Designing a minibinder for a NifU domain protein

The target is the NIF system FeS cluster assembly NifU N-terminal domain-containing protein from Campylobacterota.

Target sequence: MENTLNQEIIEHLMHPKNYGPLENPTGVGVGHSEESGEFVIFYLSCEAETLNGVGYATNGCHDTVVLGSMFTEMIKGETLSYAAAAAEKLREKVAQGPAKQQACAQMVLTAFEAAQINQRHRHEGSDEELHAIEIDMKCEVEG

Starting binder: QKFKYSYEEIYEEYKDVFKKIKEKYGEDDIFEYFRKRGISEEELIEAISFVRNVFGDDYLKKL

Here is the predicted structure of the unmutated complex.
Amino acid sequence: MENTLNQEIIEHLMHPKNYGPLENPTGVGVGHSEESGEFVIFYLSCEAETLNGVGYATNGCHDTVVLGSMFTEMIKGETLSYAAAAAEKLREKVAQGPAKQQACAQMVLTAFEAAQINQRHRHEGSDEELHAIEIDMKCEVEG
Amino acid sequence: QKFKYSYEEIYEEYKDVFKKIKEKYGEDDIFEYFRKRGISEEELIEAISFVRNVFGDDYLKKL
């Protein structure tokens, strides 16, 4: 079991999964920081409550890339409810960690939140193409 | 939860993984693979430590 996780980590680092846009997303979200210029884009494709497809892209560091790879693979094929619970657990796990880890997780998870908002807006009749949320990146001070 | 692992700890714990990666992808030296791509050993250990802490043994697999 530990070897399976360790192997998956190396494989995600070598070959990030789910990187890139979806052809027909049902929701698109961006988490971004004007201060750093960093962003994550998150793409959802849902039928009913099931995530049939997920995608992400980022100009962030390797930590952000690997987190996005593992998180998107974990939630792909699951319900939105499952994915939201996984996101909150991930947020809790990183809260006690270094500021850099908190910032990377915030980028990915905020983009996921924004994508869900865009999906809801589209379902309500909006022609909005994406939803963006600006992130306050003050965590470095606490180092 | 452990937020930082030493190089030696990662090397010992991942020895079997490195063997499987060599068999699957033909990569003899994972640290060299990443070094060629601009990822230092320190950066690699940091990334491993990060996702180990976040996902740990509770990493949810699809059934």

All structures and binding effects described here come from computer prediction, not from experiments.

1. What happens with Val17His/Tyr33His/Phe55Met/Asp58Glu? In the starting binder, our first reference, Val17 touches target Asn6 and Gln7, Tyr33 meets target Met14, and Asp58 grazes target Lys89 and Lys93. Binder Phe55 nestles among target Leu67, Met70, Phe71, Met74 and Leu90. Predicted binding is weaker, so the reference stays. Glu58 gains a salt bridge to target Lys89, but His17 has no steady partner and Met55 misses target Leu90. The lost packing may outweigh the new charge pair.

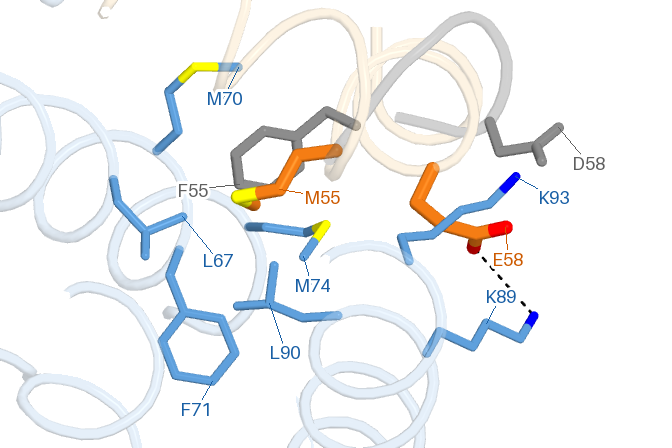
Phe55Met and Asp58Glu near target Met70, Phe71, Lys89 and Leu90, with old side chains gray, new ones orange and target residues blue. Here and below, any dashes link polar atoms that lie close in one sampled model; the text counts only contacts that most of the models share.

2. How does Lys24His fare, given that this lysine in the binder's first helix forms a salt bridge with target Glu11? The variant is far inferior by the score and is dropped. It cannot be placed on the target with confidence. Histidine is shorter and mostly uncharged, so it probably cannot sustain the pairing.

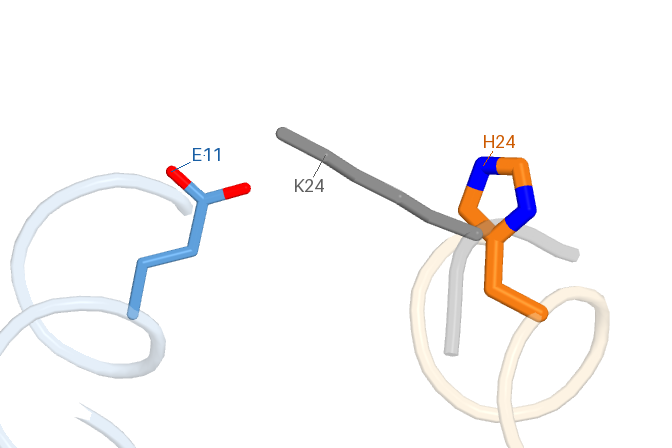
Lys24His beside target Glu11, with the variant laid onto the reference pose.

3. What does Ala47Ile do in the binder's third helix, where alanine only brushes target Leu13, Asp63 and Val66? The swap is predicted to improve binding, and this variant becomes the reference. Ile47 rests against target Leu13, and the backbone of binder Glu46 gains a hydrogen bond to target Gln101, although binder Phe3 leaves the target. The larger hydrophobic side chain likely fills space that alanine leaves empty.

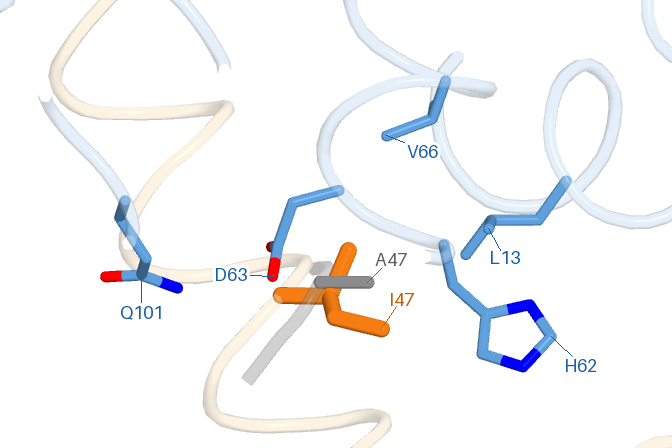
Ala47Ile among target Leu13, His62, Asp63, Val66 and Gln101.

4. What comes of Phe3Tyr/Ile47Val/Val51Met? Binder Phe3 now has no steady partner, Ile47 touches target Leu13, and Val51 lies against target Ile9 and Met70. Predicted binding is about the same, and the reference is kept. Tyr3 grazes target Gln101, Val47 shifts to target Val66, and Met51 adds target Asp63, Val66 and Leu67. Extra bulk at one position may offset the trimming at another.

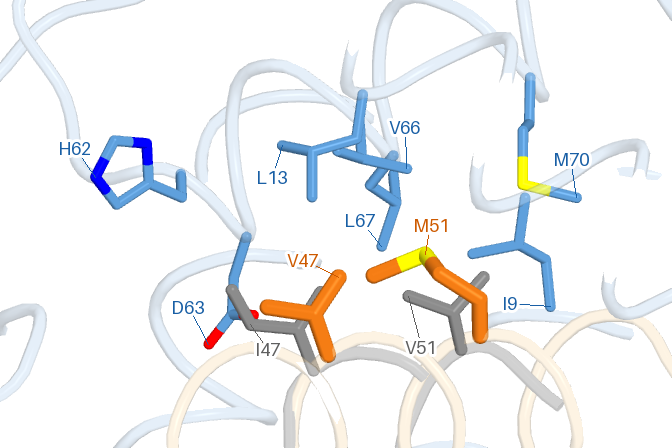
Val51Met and Ile47Val with target Ile9, Leu13, Val66, Leu67 and Met70.

5. How about Glu27Asp/Glu46Leu/Val51Ser? The binder's loop residue Glu27 touches target Met14, Glu46 bonds through its backbone to target Gln101, and Val51 meets target Ile9 and Met70. These swaps are predicted to impair binding and are discarded. Leu46 keeps the backbone bond, but Asp27 loses target Met14 and Ser51 loses target Met70. A small polar serine plausibly suits this greasy patch poorly, though its effect is not isolated.

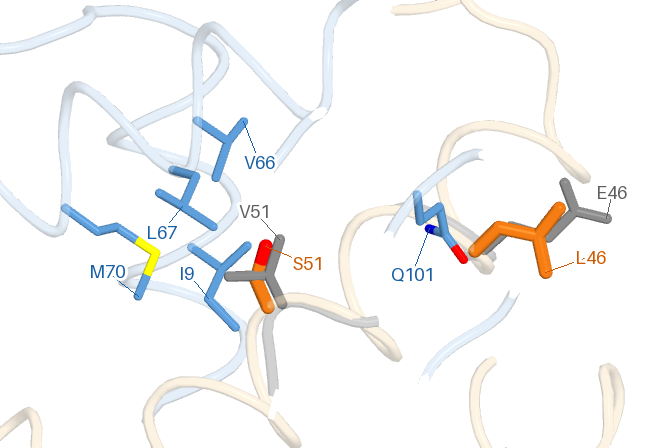
Val51Ser and Glu46Leu with target Ile9, Met70 and Gln101.

6. What follows from Asn53Ser/Gly56Ile/Asp58Glu in the binder's third helix? Asn53 hydrogen-bonds to the backbone of target Lys93, Gly56 scarcely reaches target Leu5, and Asp58 has no stable contact. Predicted binding is stronger, and all three swaps enter the reference. Ser53 gives up the hydrogen bond, but Ile56 packs against target Leu5, and Glu58 reaches target Met74 and Lys89. The longer side chains probably bury more surface, but no single swap can take the credit.

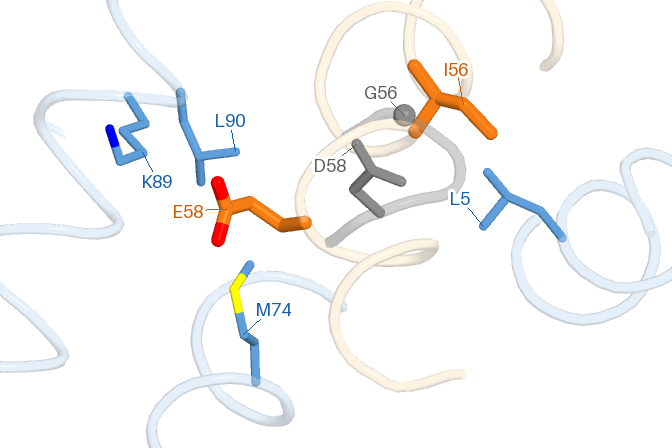
Asp58Glu and Gly56Ile near target Leu5, Met74, Lys89 and Leu90.

7. Does Tyr14Met matter, when this tyrosine in the binder's first helix leans on target Asn6? The variant is roughly level by the score and is not adopted. Met14 touches target Ile10 instead, while binder Glu13 picks up a hydrogen bond to target Asn6. One set of contacts seems to stand in for the other.

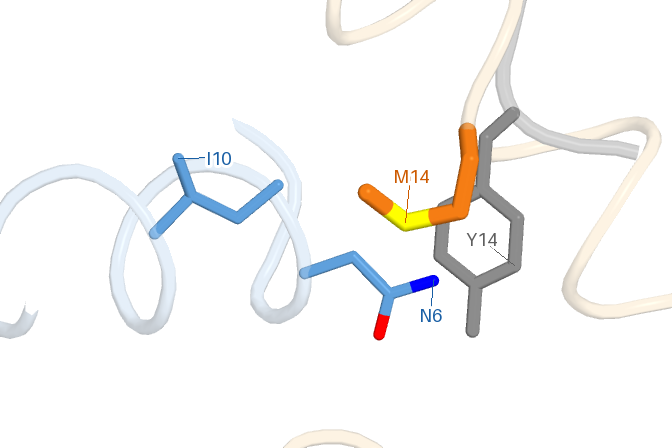
Tyr14Met beside target Asn6 and Ile10.

8. What is the effect of Ile39Arg, in a binder loop where isoleucine sits against target His62? Predicted binding is weaker, leaving the reference in place. Arg39 does form a hydrogen bond to target His62 and a salt bridge to target Asp63. Elsewhere, however, binder Phe34, Glu46 and Ile48 lose their respective contacts with target Ile10, Gln101 and Asn6. Accommodating the long charged side chain may cost more than its polar bonds return.

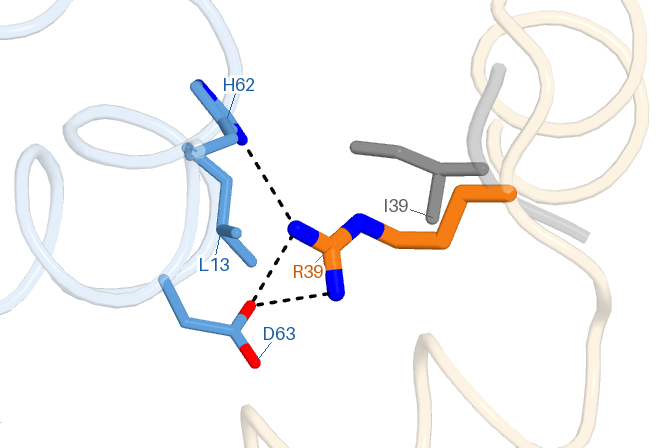
Ile39Arg with target Leu13, His62 and Asp63.

9. Where does Leu44Ile lead, given that this leucine in the binder's third helix only skims target Leu13? The variant is inferior by the score and is set aside. Ile44 makes no lasting target contact, and binder Ile47 loses target Asp63. These small shifts explain little, though branching closer to the backbone may disturb the binder's own packing.

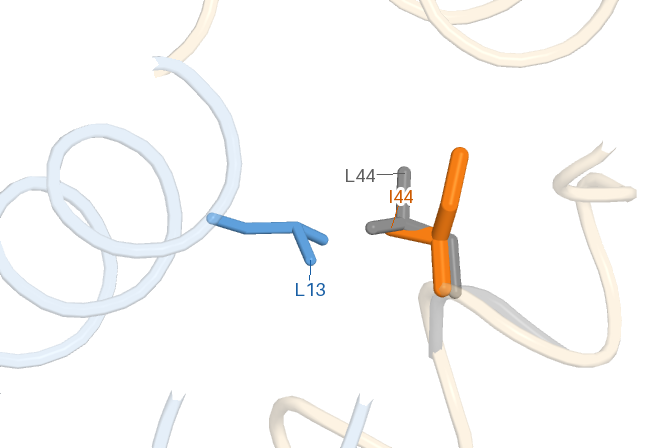
Leu44Ile next to target Leu13.

10. What would you expect from Tyr14Met/Ile45Leu/Arg52Ile? Binder Tyr14 touches target Asn6, Arg52 hydrogen-bonds to that same residue, and Ile45 has no regular target partner. Predicted binding is much weaker, so none is kept. Met14 meets target Ile10, Leu45 stays unengaged, and Ile52 touches target Met1, Leu5 and Ile9. Since Tyr14Met alone changes little, suspicion falls on the other swaps or the combination, perhaps because isoleucine cannot replace arginine's hydrogen bond.

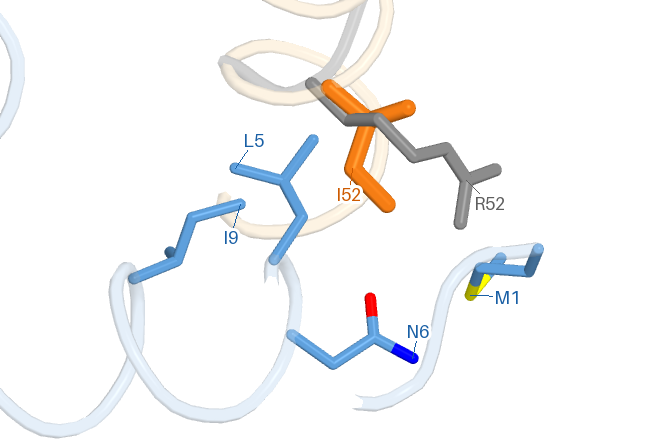
Arg52Ile among target Met1, Leu5, Asn6 and Ile9.

11. How does Phe34Met play out in the binder's second helix, where the ring spans target Ile10, Leu13 and Met14? It is predicted to impair binding, and the phenylalanine stays. Met34 holds on to target Leu13 and Met14 but loses Ile10. A flexible chain probably covers this hydrophobic stretch less fully than a broad, rigid ring.

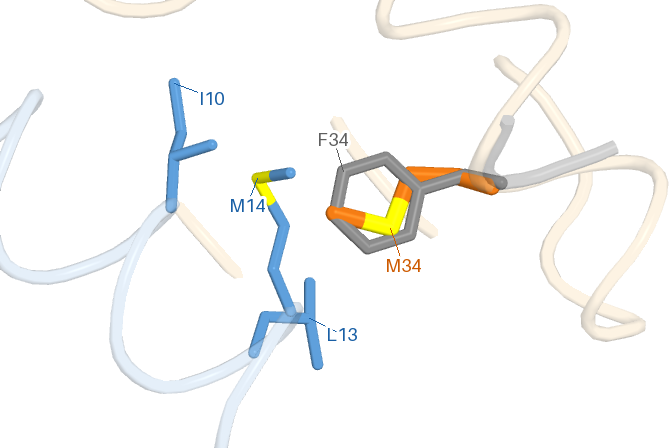
Phe34Met facing target Ile10, Leu13 and Met14.

12. What about Ile47Leu/Ile48Leu/Val51Leu/Arg52Lys? Binder Ile47 touches target Leu13 and Asp63, and Ile48 meets target Asn6, Ile9 and Ile10. Binder Val51 contacts target Ile9, Leu67 and Met70, while Arg52 bonds to target Asn6. Predicted binding is essentially unchanged, and the reference stands. Leu47 trades target Leu13 for Val66, Leu48 keeps only target Ile10, Leu51 adds target Val66, and Lys52 forms a salt bridge with target Glu2. With the chemistry conserved, gains and losses appear to cancel.

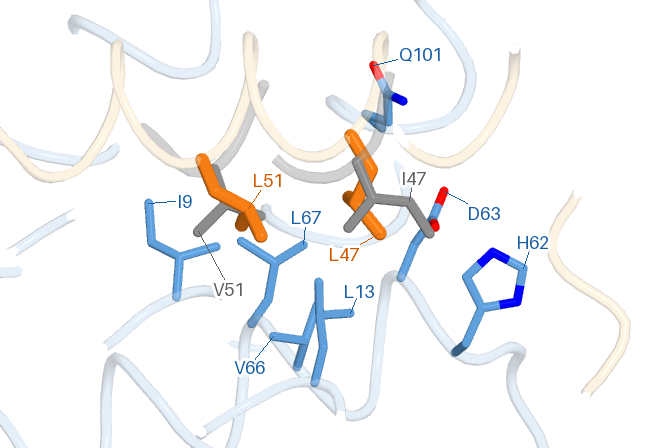
Val51Leu and Ile47Leu near target Ile9, Leu13, Asp63, Val66 and Leu67.

13. What does Leu44Arg do at the binder leucine that lightly touches target Leu13? It is predicted to impair binding severely and is not carried forward. No reliable bound arrangement emerges. Together with Leu44Ile, this suggests that the leucine supports the binder's own hydrophobic packing, where a charge would be costly.

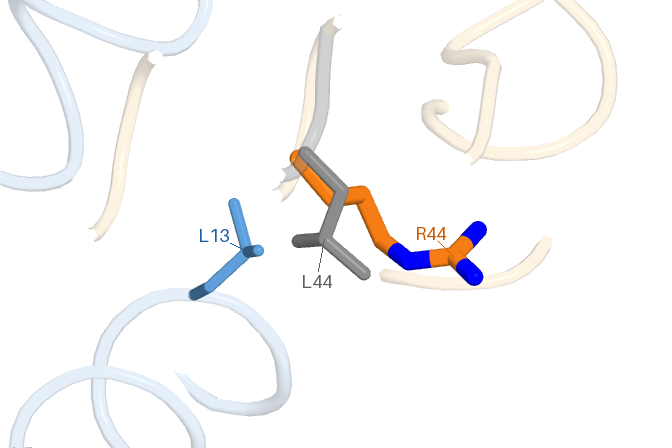
Leu44Arg and target Leu13.

14. How does Phe18Tyr/Phe50Ile/Glu58Pro/Lys62Pro compare? Binder Phe18 grazes target Ile10, and Phe50 contacts target Leu67, Gly97, Gln101 and Ala105. Binder Glu58 lies against target Met74 and Lys89, while Lys62 pairs with target Glu78. By the score the variant is far inferior, so the reference holds. Its placement is too uncertain to reveal new contacts. Two prolines likely disrupt the third helix, and losing the Phe50 ring may add to the damage.

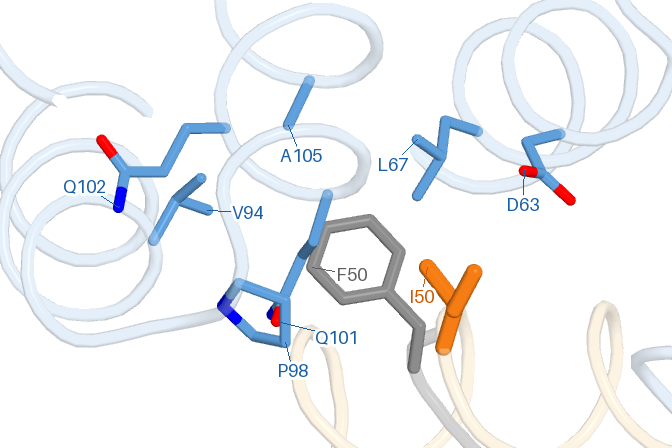
Phe50Ile with target Leu67, Val94, Gln101 and Ala105.

15. What changes with Ile39Leu, at the binder loop position that rests on target His62? Predicted binding hardly moves, and isoleucine is retained. Leu39 keeps the same contact, and the backbone of binder Arg37 gains a hydrogen bond to that histidine. Unlike arginine, a similarly sized hydrophobic residue seems interchangeable here.

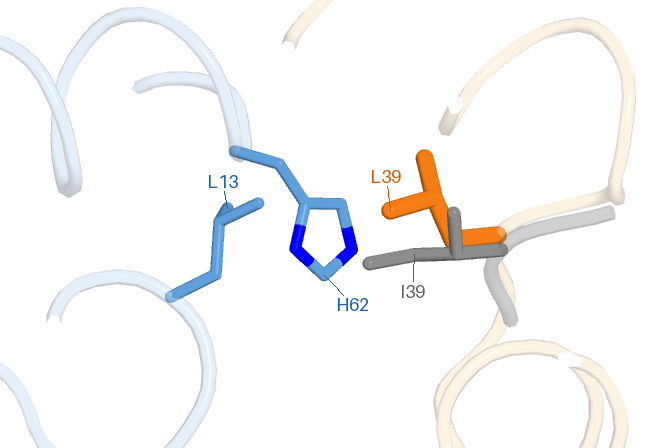
Ile39Leu beside target Leu13 and His62.

16. What results from Tyr7Asp/Asp16Glu/Glu46Ser/Leu63Gln? Binder Tyr7 has no steady target contact, Asp16 brushes target Asn3, Glu46 bonds through its backbone to target Gln101, and Leu63 touches target Met1. The variant is superior by the score and becomes the reference. Ser46 keeps the backbone bond and adds a side-chain hydrogen bond to target Gln101, while the other new residues make no persistent target contact. That bond, and removing a negative charge near target Asp63, may explain the gain, but the swaps are not tested separately.

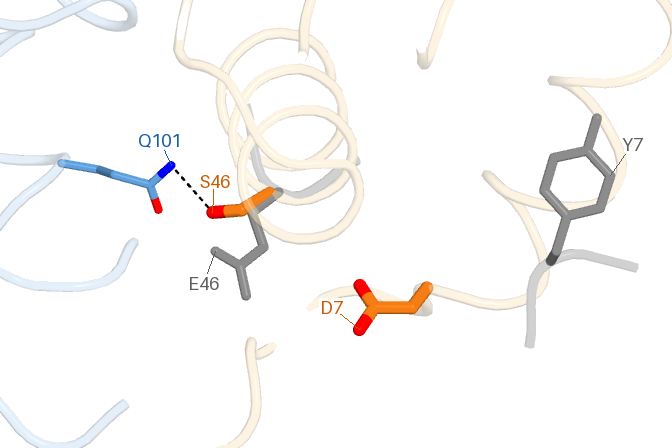
Glu46Ser and Tyr7Asp, with target Gln101.

The best design overall is variant 16, far superior to the start by the score. It carries Tyr7Asp/Asp16Glu/Glu46Ser/Ala47Ile/Asn53Ser/Gly56Ile/Asp58Glu/Leu63Gln, and its interface is predicted with confidence.

Final binder: QKFKYSDEEIYEEYKEVFKKIKEKYGEDDIFEYFRKRGISEEELISIISFVRSVFIDEYLKKQ

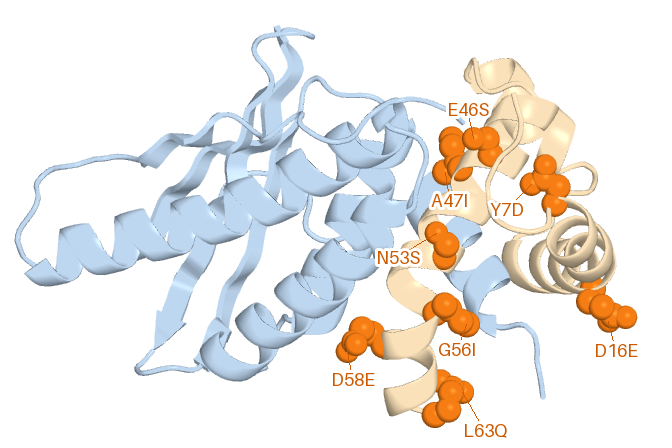
The whole final complex, with the target pale blue, the binder pale orange and side chains that differ from the start as orange spheres.

For this target, the predictions favor a broad hydrophobic face centered on the binder's third helix. There, Ile47, Ile48 and Val51 cover target Ile9, Ile10, Leu13 and Met70, and Ile56 reaches target Leu5. Aromatic rings appear to suit binder positions 34, 50 and 55, facing target Met14, Leu67 and Phe71 respectively, though only Phe34 is tested alone. Binder position 44 favors leucine, and position 39 accepts isoleucine or leucine.

Around that face, the predictions favor binder Lys24 paired with target Glu11. Less certainly, they favor serine at binder position 46 for target Gln101, a long positive side chain at 52, and glutamate at 58 near target Lys89. They disfavor arginine at 39 or 44 and, judging from combined swaps, serine at 51 and prolines in the third helix.